# A minibinder against an HPr family phosphocarrier protein

The starting design is a 92-residue helical minibinder that lays its fourth helix across the target, with its third helix and the connecting loop alongside. The target is an HPr family phosphocarrier protein from Candidatus Avisuccinivibrio stercorigallinarum.

Target sequence: MQEFTFELSDPRGIHARPAGILSKFLSRFACDITIGAAEDDQVNAKHLLELMQLPLRQGDTLLMQFSGRDEVEAAEQTERFLSEHF

Starting binder: NNAKGDPEIYGELEELLKMVYKAKEENDVELMKEIAKRLKKIAQKMDPKIKNFVLGALKEVEKELGVDDEDARDFKFIVLREITELLMKEVA

Backbone model:
Amino acid sequence: MQEFTFELSDPRGIHARPAGILSKFLSRFACDITIGAAEDDQVNAKHLLELMQLPLRQGDTLLMQFSGRDEVEAAEQTERFLSEHF
Amino acid sequence: NNAKGDPEIYGELEELLKMVYKAKEENDVELMKEIAKRLKKIAQKMDPKIKNFVLGALKEVEKELGVDDEDARDFKFIVLREITELLMKEVA
């Protein structure tokens, strides 16, 4: 399993359009990908409606977890993607 | 949930799922509006938590109906598909 934390700098957090872009990007990976404010508060990051419900705002830290055959590549690419877009 | 186990509502959701894919393929904004309208109607039959979530998500789709870039088209398609699938699970 791979994991990292990321601090949101976007003043709107993960909202409508950006959530759609993120879920589409994550769907390219075979591994299970979860996201949330804490380890016990994770949702499926590939599921756009679950992303849209996250109560994350600017300055909040999110935790992402990756589990599957491509977890290392997925975590590396996703962390880079988040830093470029959020 | 007033729609649980209702074969007519489930059949309507199956038709709506086909319409979602057709609307994406044809980039048919008017069909997306019709899909959203029918999904709102079915959502009224759900428990309040599901109902309010679906209505909120459909409101976000409606904000994007006049936007025609690839990310906006994908957003609308994915949300409509996921709402339809969610409601199918709730009705089944």
């Amino acid at each position: 399993m791979q994991e990292f934390t990321f601090e949101l700098s976007d003043p709107r957090g993960i909202h409508a359009r950006p959530a759609g872009i993120l879920s589409k990007f994550l769907s390219r990976f075979a591994c299970d990908i979860t996201i949330g404010a804490a380890e016990d508060d994770q949702v499926n990051a590939k599921h756009l409606l679950e992303l849209m419900q996250l109560p994350l705002r600017q300055g909040d830290t999110l935790l992402m977890q990756f589990s599957g055959r491509d977890e290392v590549e997925a975590a590396e690419q996703t962390e880079r993607f988040l830093s470029e877009h959020f | 949930n007033n729609a649980k186990g209702d074969p007519e509502i489930y059949g309507e959701l199956e038709e709506l799922l086909k319409m979602v894919y057709k609307a994406k393929e044809e980039n048919d904004v008017e069909l997306m509006k019709e899909i959203a309208k029918r999904l709102k109607k079915i959502a009224q039959k759900m428990d309040p938590k599901i109902k309010n979530f679906v209505l909120g998500a459909l409101k976000e789709v409606e904000k994007e109906l006049g936007v025609d870039d690839e990310d906006a088209r994908d957003f609308k398609f994915i949300v409509l598909r996921e709402i339809t699938e969610l409601l199918m699970k709730e009705v089944a």

The binder's F75, I78, V79 and I83 cover a hydrophobic patch formed by the target's A16, L48, L49 and M52. Binder E82 hydrogen bonds to the target backbone, and F53 and E60 reach over from helix 3. Nearby, binder E64 and D69 form salt bridges with target R17, while E70 and D74 pair with target K24.

All structures and binding changes here are computed, with nothing measured in the lab. Each variant is built on, and compared with, the best design so far, called the incumbent. Substitutions are always in the binder.

## Helix 4 and its neighbours

Q: Is the binder with E64V+E70S+F75P predicted to be weaker or stronger?

A: Much weaker, and the model no longer places it reliably. The substitutions remove the acids paired with target R17 and K24, along with the ring that spans target A16, R17, L48 and M52. Proline may also distort helix 4. Any of these could be responsible.

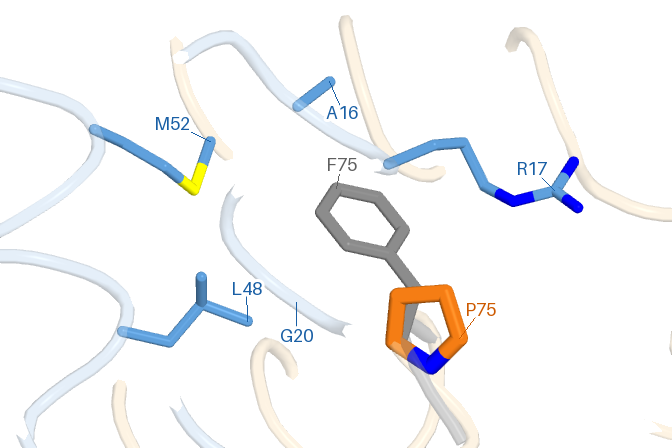
F75P near target A16, R17, L48 and M52, overlaid on the earlier pose, with the old side chain gray, the new one orange and target residues blue. Dashes in these pictures mark polar contacts in a single prediction; the text counts only contacts that most of the models share.

Q: How does D71M affect computed affinity?

A: Affinity decreases, and the binding geometry becomes uncertain. Binder D71 rests against target I21, which might seem a good partner for methionine. That contact doesn't explain the result, though losing a negative charge near target R17 might.

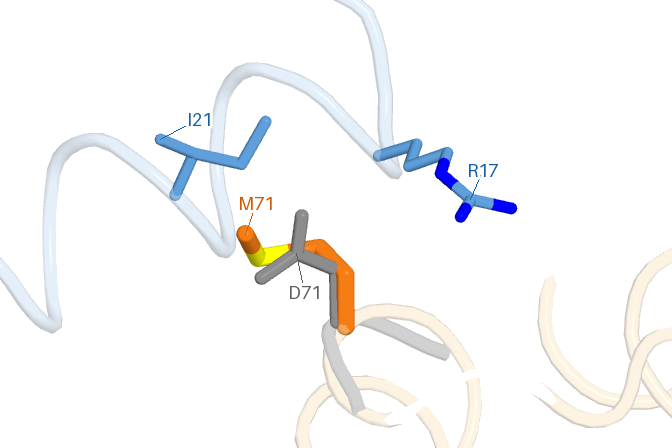
D71M beside target R17 and I21.

Q: Is E60Y+E82N a predicted gain, loss or neutral change?

A: A loss, with no dependable docking. Binder E60 lies against target M52, while E82 touches target H47 and hydrogen bonds to the backbone of L48 and L49. Asparagine is shorter and uncharged, so it may not reproduce those bonds, but the bulky tyrosine could also be at fault.

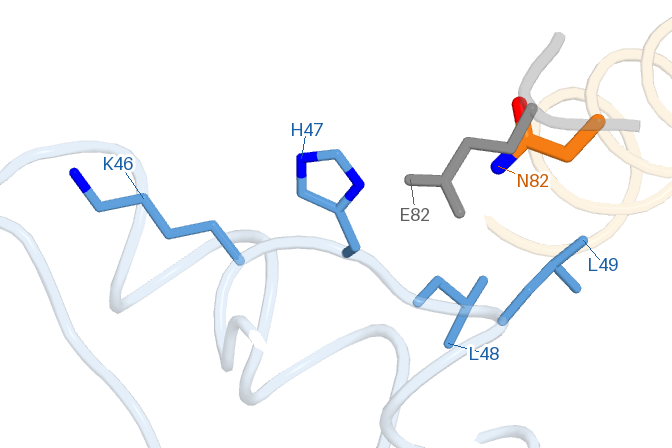
E82N beside target K46, H47, L48 and L49.

Q: What's the model's verdict on A57Q+E70R?

A: Strongly unfavourable, leaving the complex poorly defined. Binder A57 only grazes target L49 and M52, and a longer polar side chain may crowd them. E70R puts a positive charge where an acid paired with target K24. The two effects can't be separated here.

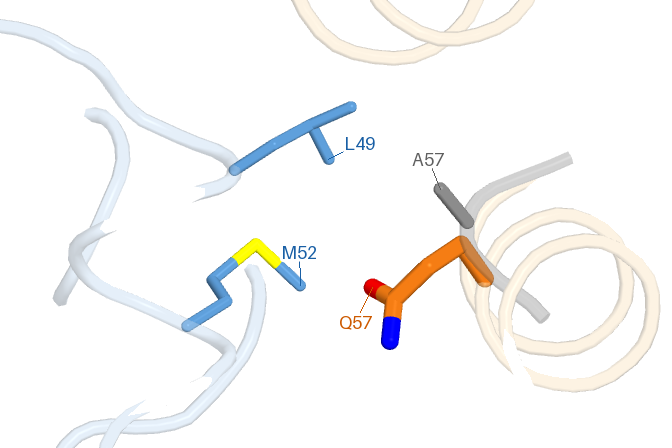
A57Q beside target L49 and M52.

Q: True or false: D71T+A72D is expected to cost the binder some binding.

A: True, and the model is unsure where the binder sits. In the incumbent, D71 contacts target I21 and A72 contacts target R17. Shifting the acid one position along might look harmless, but a charge that suits the neighbourhood may still fit badly in a spot occupied by alanine.

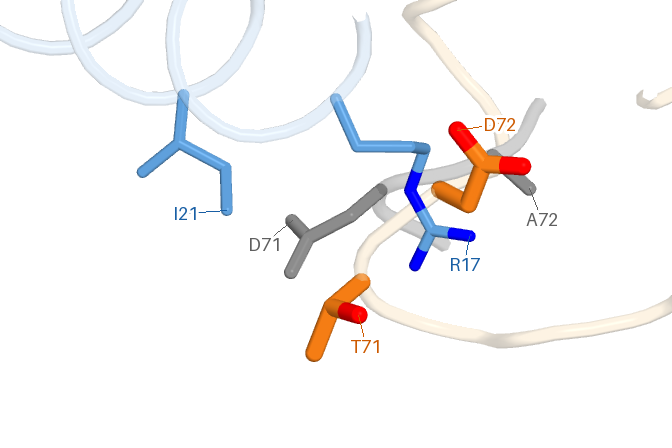
D71T+A72D near target R17 and I21, overlaid on the earlier pose.

## Around the target's L48 and L49

Q: Does I83K make predicted binding weaker or stronger?

A: Far weaker, with no trustworthy placement. Binder I83 lies against target L49, one hydrocarbon side chain on another. Lysine brings a charge that is costly to shield from water, so this single substitution suggests the position needs to stay nonpolar.

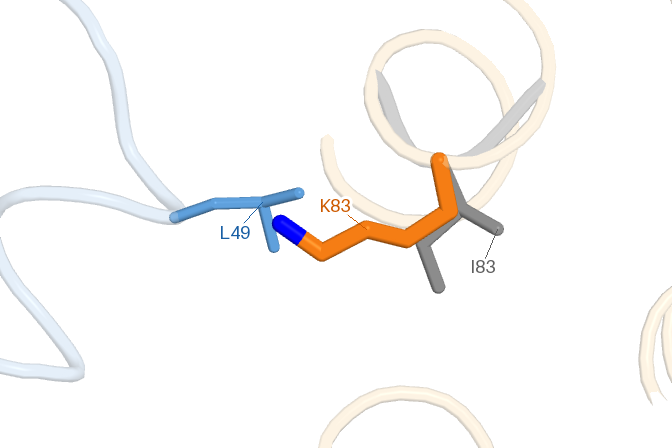
I83K near target L49, overlaid on the earlier pose.

Q: What does E60A+E70L+E82K do to modelled affinity?

A: Affinity decreases sharply, and no clear binding mode remains. The binder gives up the glutamates that meet target M52, K24 and the L48–L49 backbone. Lysine at 82 cannot accept hydrogen bonds as glutamate does, which is one plausible cause among the three.

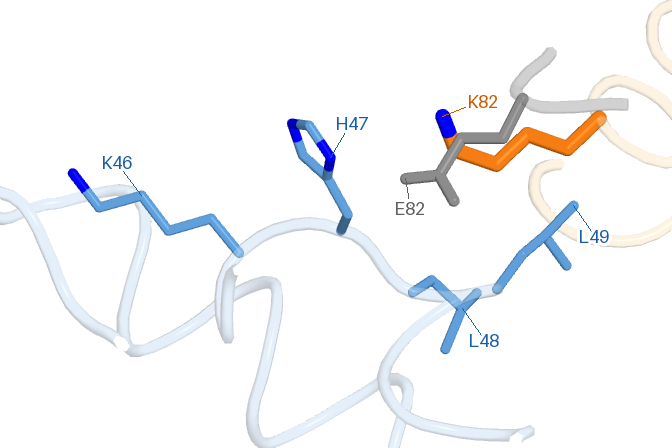
E82K beside target K46, H47, L48 and L49.

Q: Should F53K be labelled a computed gain, loss or neutral change?

A: A gain. Binder F53 lay against target L49 and Q53. Lysine lets go of L49, keeps Q53 and adds a salt bridge to target E50. This edge of the hydrophobic patch apparently has no need for an aromatic ring, and the new charge pair may help. F53K joins the incumbent.

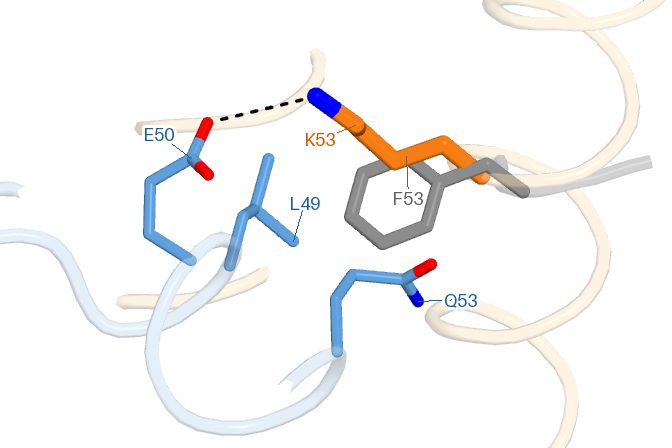
F53K beside target L49, E50 and Q53.

Q: What's the predicted verdict on A72G+V79D?

A: Very unfavourable, and the docking becomes unreliable. Glycine removes the methyl group touching target R17 and tends to loosen a helix. Aspartate puts a charge where valine met target L48. Either could undermine the way helix 4 sits.

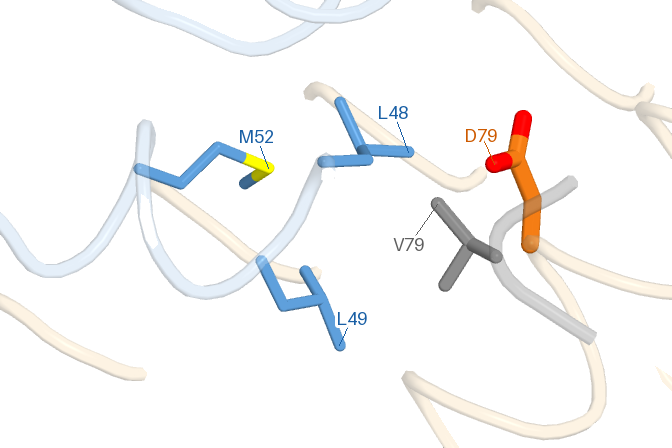
V79D beside target L48, L49 and M52.

Q: True or false: A57L+F75V+E82Y would cost the binder some predicted binding.

A: True, a great deal, and the model settles on no convincing complex. Leucine adds bulk near target L49 and M52, valine lacks the reach of the F75 ring, and tyrosine replaces the acid bonded to the target backbone. Simply offering hydrophobic side chains to this patch seems insufficient.

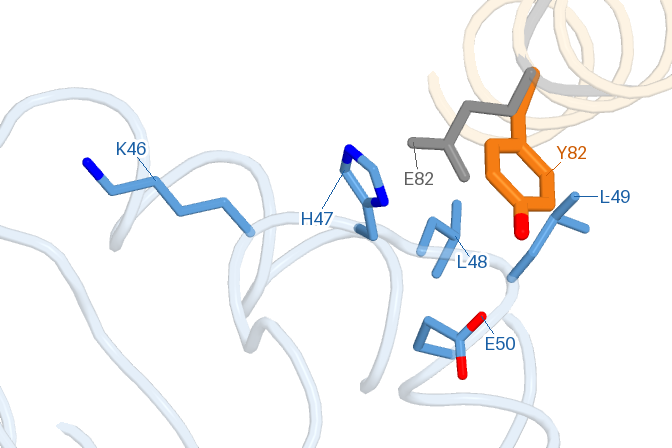
E82Y near target K46, H47, L48, L49 and E50, overlaid on the earlier pose.

## Across the site, from R17 to Q53

Q: Is the binder with D69Q+A72R weaker or stronger in the model?

A: Much weaker. Q69 loses the salt bridge to target R17 and makes no lasting contact, while R72 presses its own positive charge close to R17. Binder E64 and F75 also lose packing against R17, and D71 leaves target I21. Repulsion and crowding plausibly disturb this whole corner.

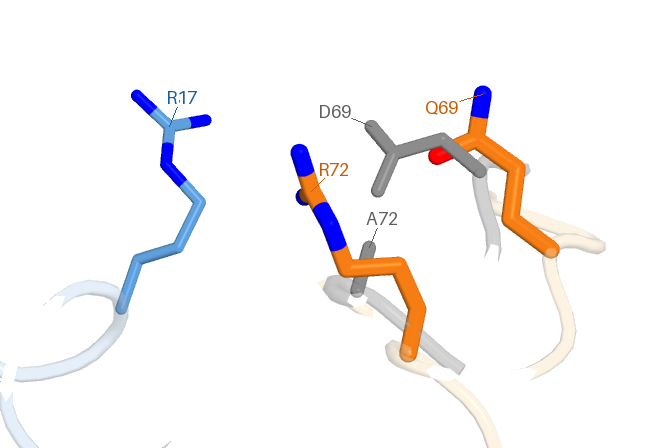
D69Q+A72R beside target R17.

Q: How does K53Y+E60Q affect predicted affinity?

A: Affinity decreases. Tyrosine keeps target Q53, restores contact with L49 and hydrogen bonds to its backbone, but surrenders the E50 salt bridge. Q60 keeps target M52 but drops the A16 contact that E60 makes in the incumbent, and binder F75 slips off target R17. The new contacts apparently don't make up for the lost ones.

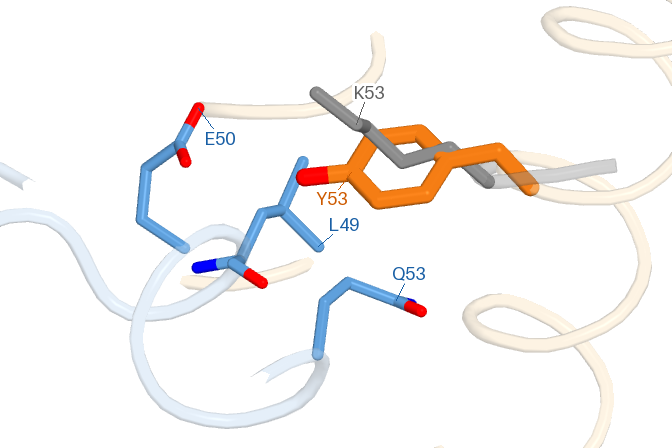
K53Y beside target L49, E50 and Q53.

Q: Gain, loss or neutral: what is the prediction for K53L+D74T+V79A?

A: A gain. L53 keeps target Q53 without the E50 salt bridge, T74 trades a salt bridge with target K24 for simple packing, and A79 only brushes target L48. Elsewhere, binder D71 gains contact with target R17, while E60 leaves target A16.

These contacts don't readily explain the improvement, although smaller side chains may let the helices settle differently. No one substitution can take the credit, and all three enter the incumbent.

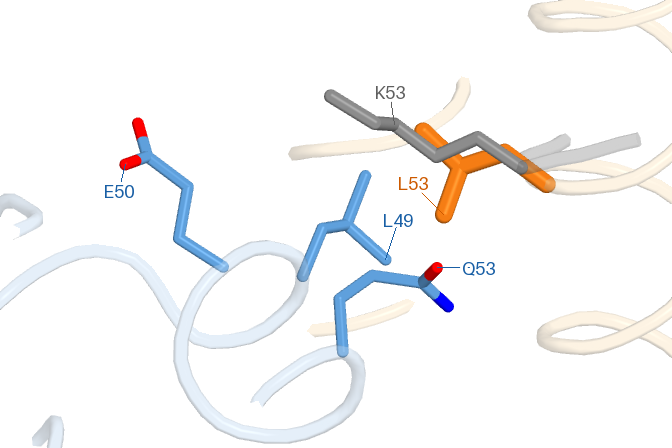
K53L beside target L49, E50 and Q53.

Q: What's the computed verdict on E82I?

A: Strongly unfavourable, with the binder's position left in doubt. Here position 82 changes alone. Target L48 and L49 begin a helix, where backbone NH groups are typically free to bond with a carboxylate. Isoleucine cannot accept those bonds, and their loss could also contribute to the earlier results with asparagine, lysine and tyrosine.

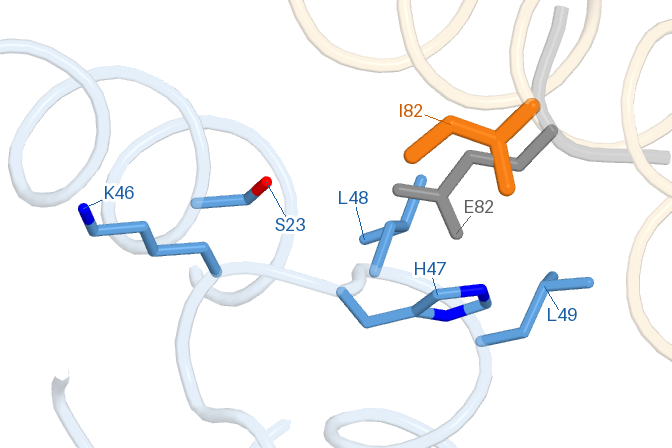
E82I beside target S23, K46, H47, L48 and L49.

## The loop and helix ends facing R17 and K24

Q: True or false: V67Y+D69P is predicted to cost the binder some binding.

A: False; it gains binding. Y67 only skims target R17, as valine did, and P69 replaces a salt bridge with a glancing contact. Meanwhile, binder D71 forms its own salt bridge to R17. Proline may stiffen the loop in a way that favours this pairing, but tyrosine could contribute too. Both substitutions carry forward.

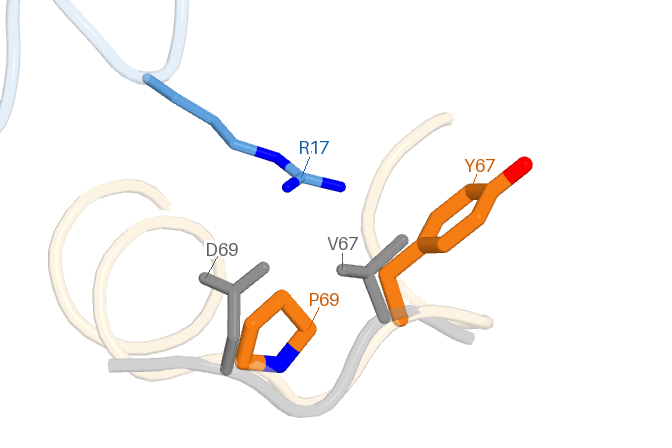
V67Y+D69P beside target R17.

Q: Is predicted binding weaker or stronger with E70Q+K76R?

A: Weaker. By now binder E70 has only a faint contact with target K24, and glutamine loses it. Position 76 makes no consistent target contact with either side chain. Binder F75 does lose its contact with target R17, hinting at an indirect shift, but the cause is unclear.

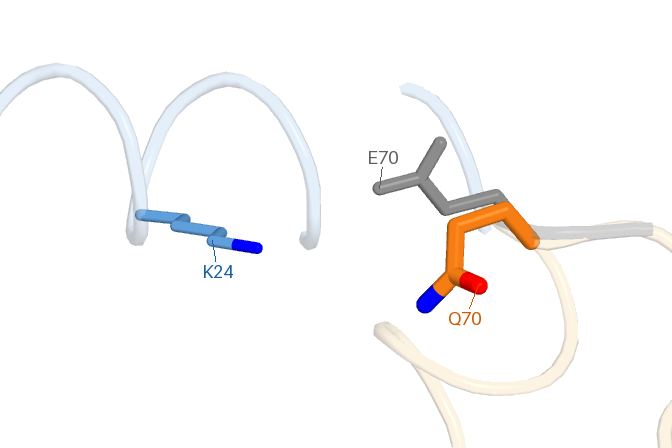
E70Q beside target K24.

Q: What is the effect of Y67R on computed affinity?

A: Affinity decreases. A neutral ring that lightly touched target R17 becomes a positive charge close to it. Repulsion is the likely reason, showing how even a marginal contact position can matter.

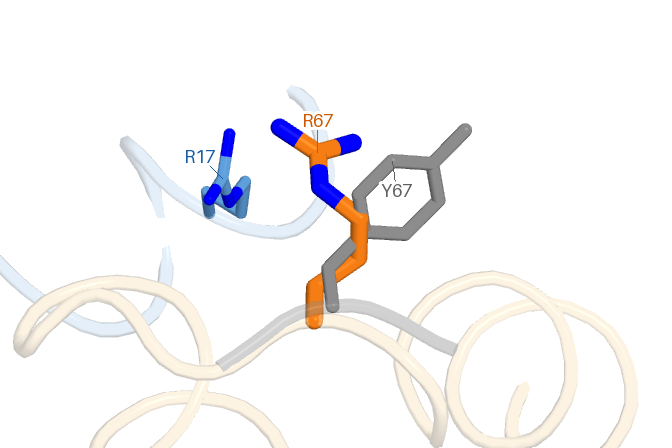
Y67R beside target R17.

Q: Does the model label E64D+Y67R+P69L a gain, loss or neutral change?

A: A loss. The shorter D64 preserves both the packing and the salt bridge with target R17. However, R67 lies against that same arginine, like charge to like charge, and L69 has no stable target contact. Y67R is unfavourable alone and may account for the result, so this says little about aspartate at 64.

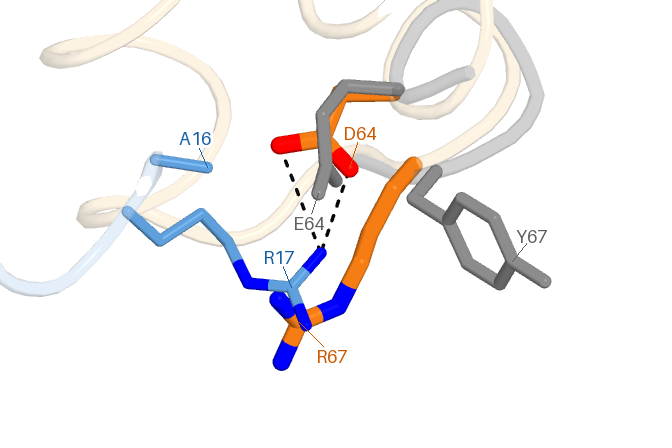
E64D and Y67R beside target A16 and R17.

Q: What's the predicted verdict on E64L?

A: Strongly unfavourable, with much weaker binding. Leucine still rests against target R17 but cannot form the salt bridge, and a new contact between binder L53 and target L49 doesn't compensate. The charge at 64 appears to matter far more than contact alone.

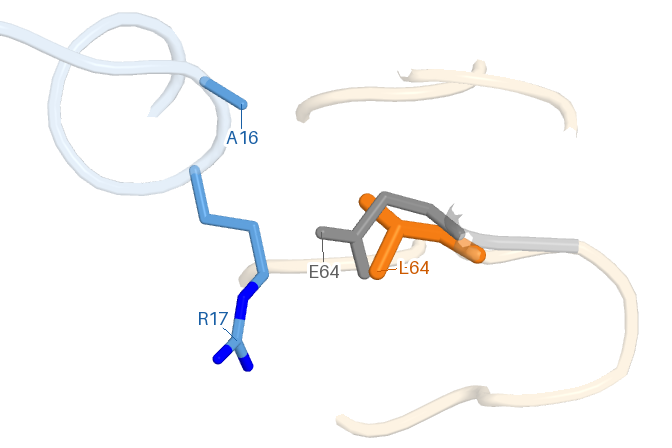
E64L beside target A16 and R17.

## What this target wants

The best design overall carries F53L+V67Y+D69P+D74T+V79A. Its predicted binding is far better than that of the starting design, and its interface is modelled with confidence.

Final binder: NNAKGDPEIYGELEELLKMVYKAKEENDVELMKEIAKRLKKIAQKMDPKIKNLVLGALKEVEKELGYDPEDARTFKFIALREITELLMKEVA

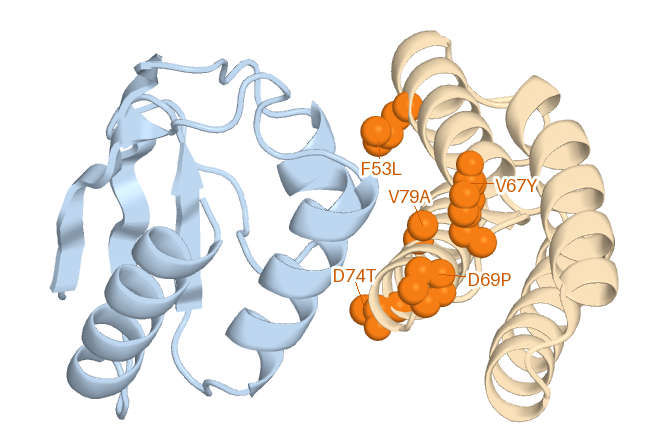
The final complex, with the target pale blue, the binder pale orange and side chains that differ from the start shown as orange spheres.

The predictions favour a nonpolar face on helix 4 over the target's hydrophobic patch. Binder F75 spans target A16, R17, L48 and M52, I78 meets K24 and L48, and I83 covers L49. The evidence is most direct at 83, where lysine alone causes a large predicted loss. F75 changes only alongside other substitutions, and I78 is untested. Beside them, the predictions favour glutamate at binder position 82, bonded to the backbone of target L48 and L49.

Around target R17, they favour acids at binder positions 64 and 71, with a small alanine at 72 and the Y67 and P69 pair in the loop. Other salt bridges look negotiable, since the best design does without those from binder positions 53, 69 and 74. It uses leucine at 53, threonine at 74 and alanine at 79, and keeps E60 against target M52.

The main things to avoid, according to the predictions, are positive charge beside target R17, charged side chains in place of the nonpolar ones covering target L48 and L49, and hydrophobic replacements for the binder's acids at 64, 71 and 82.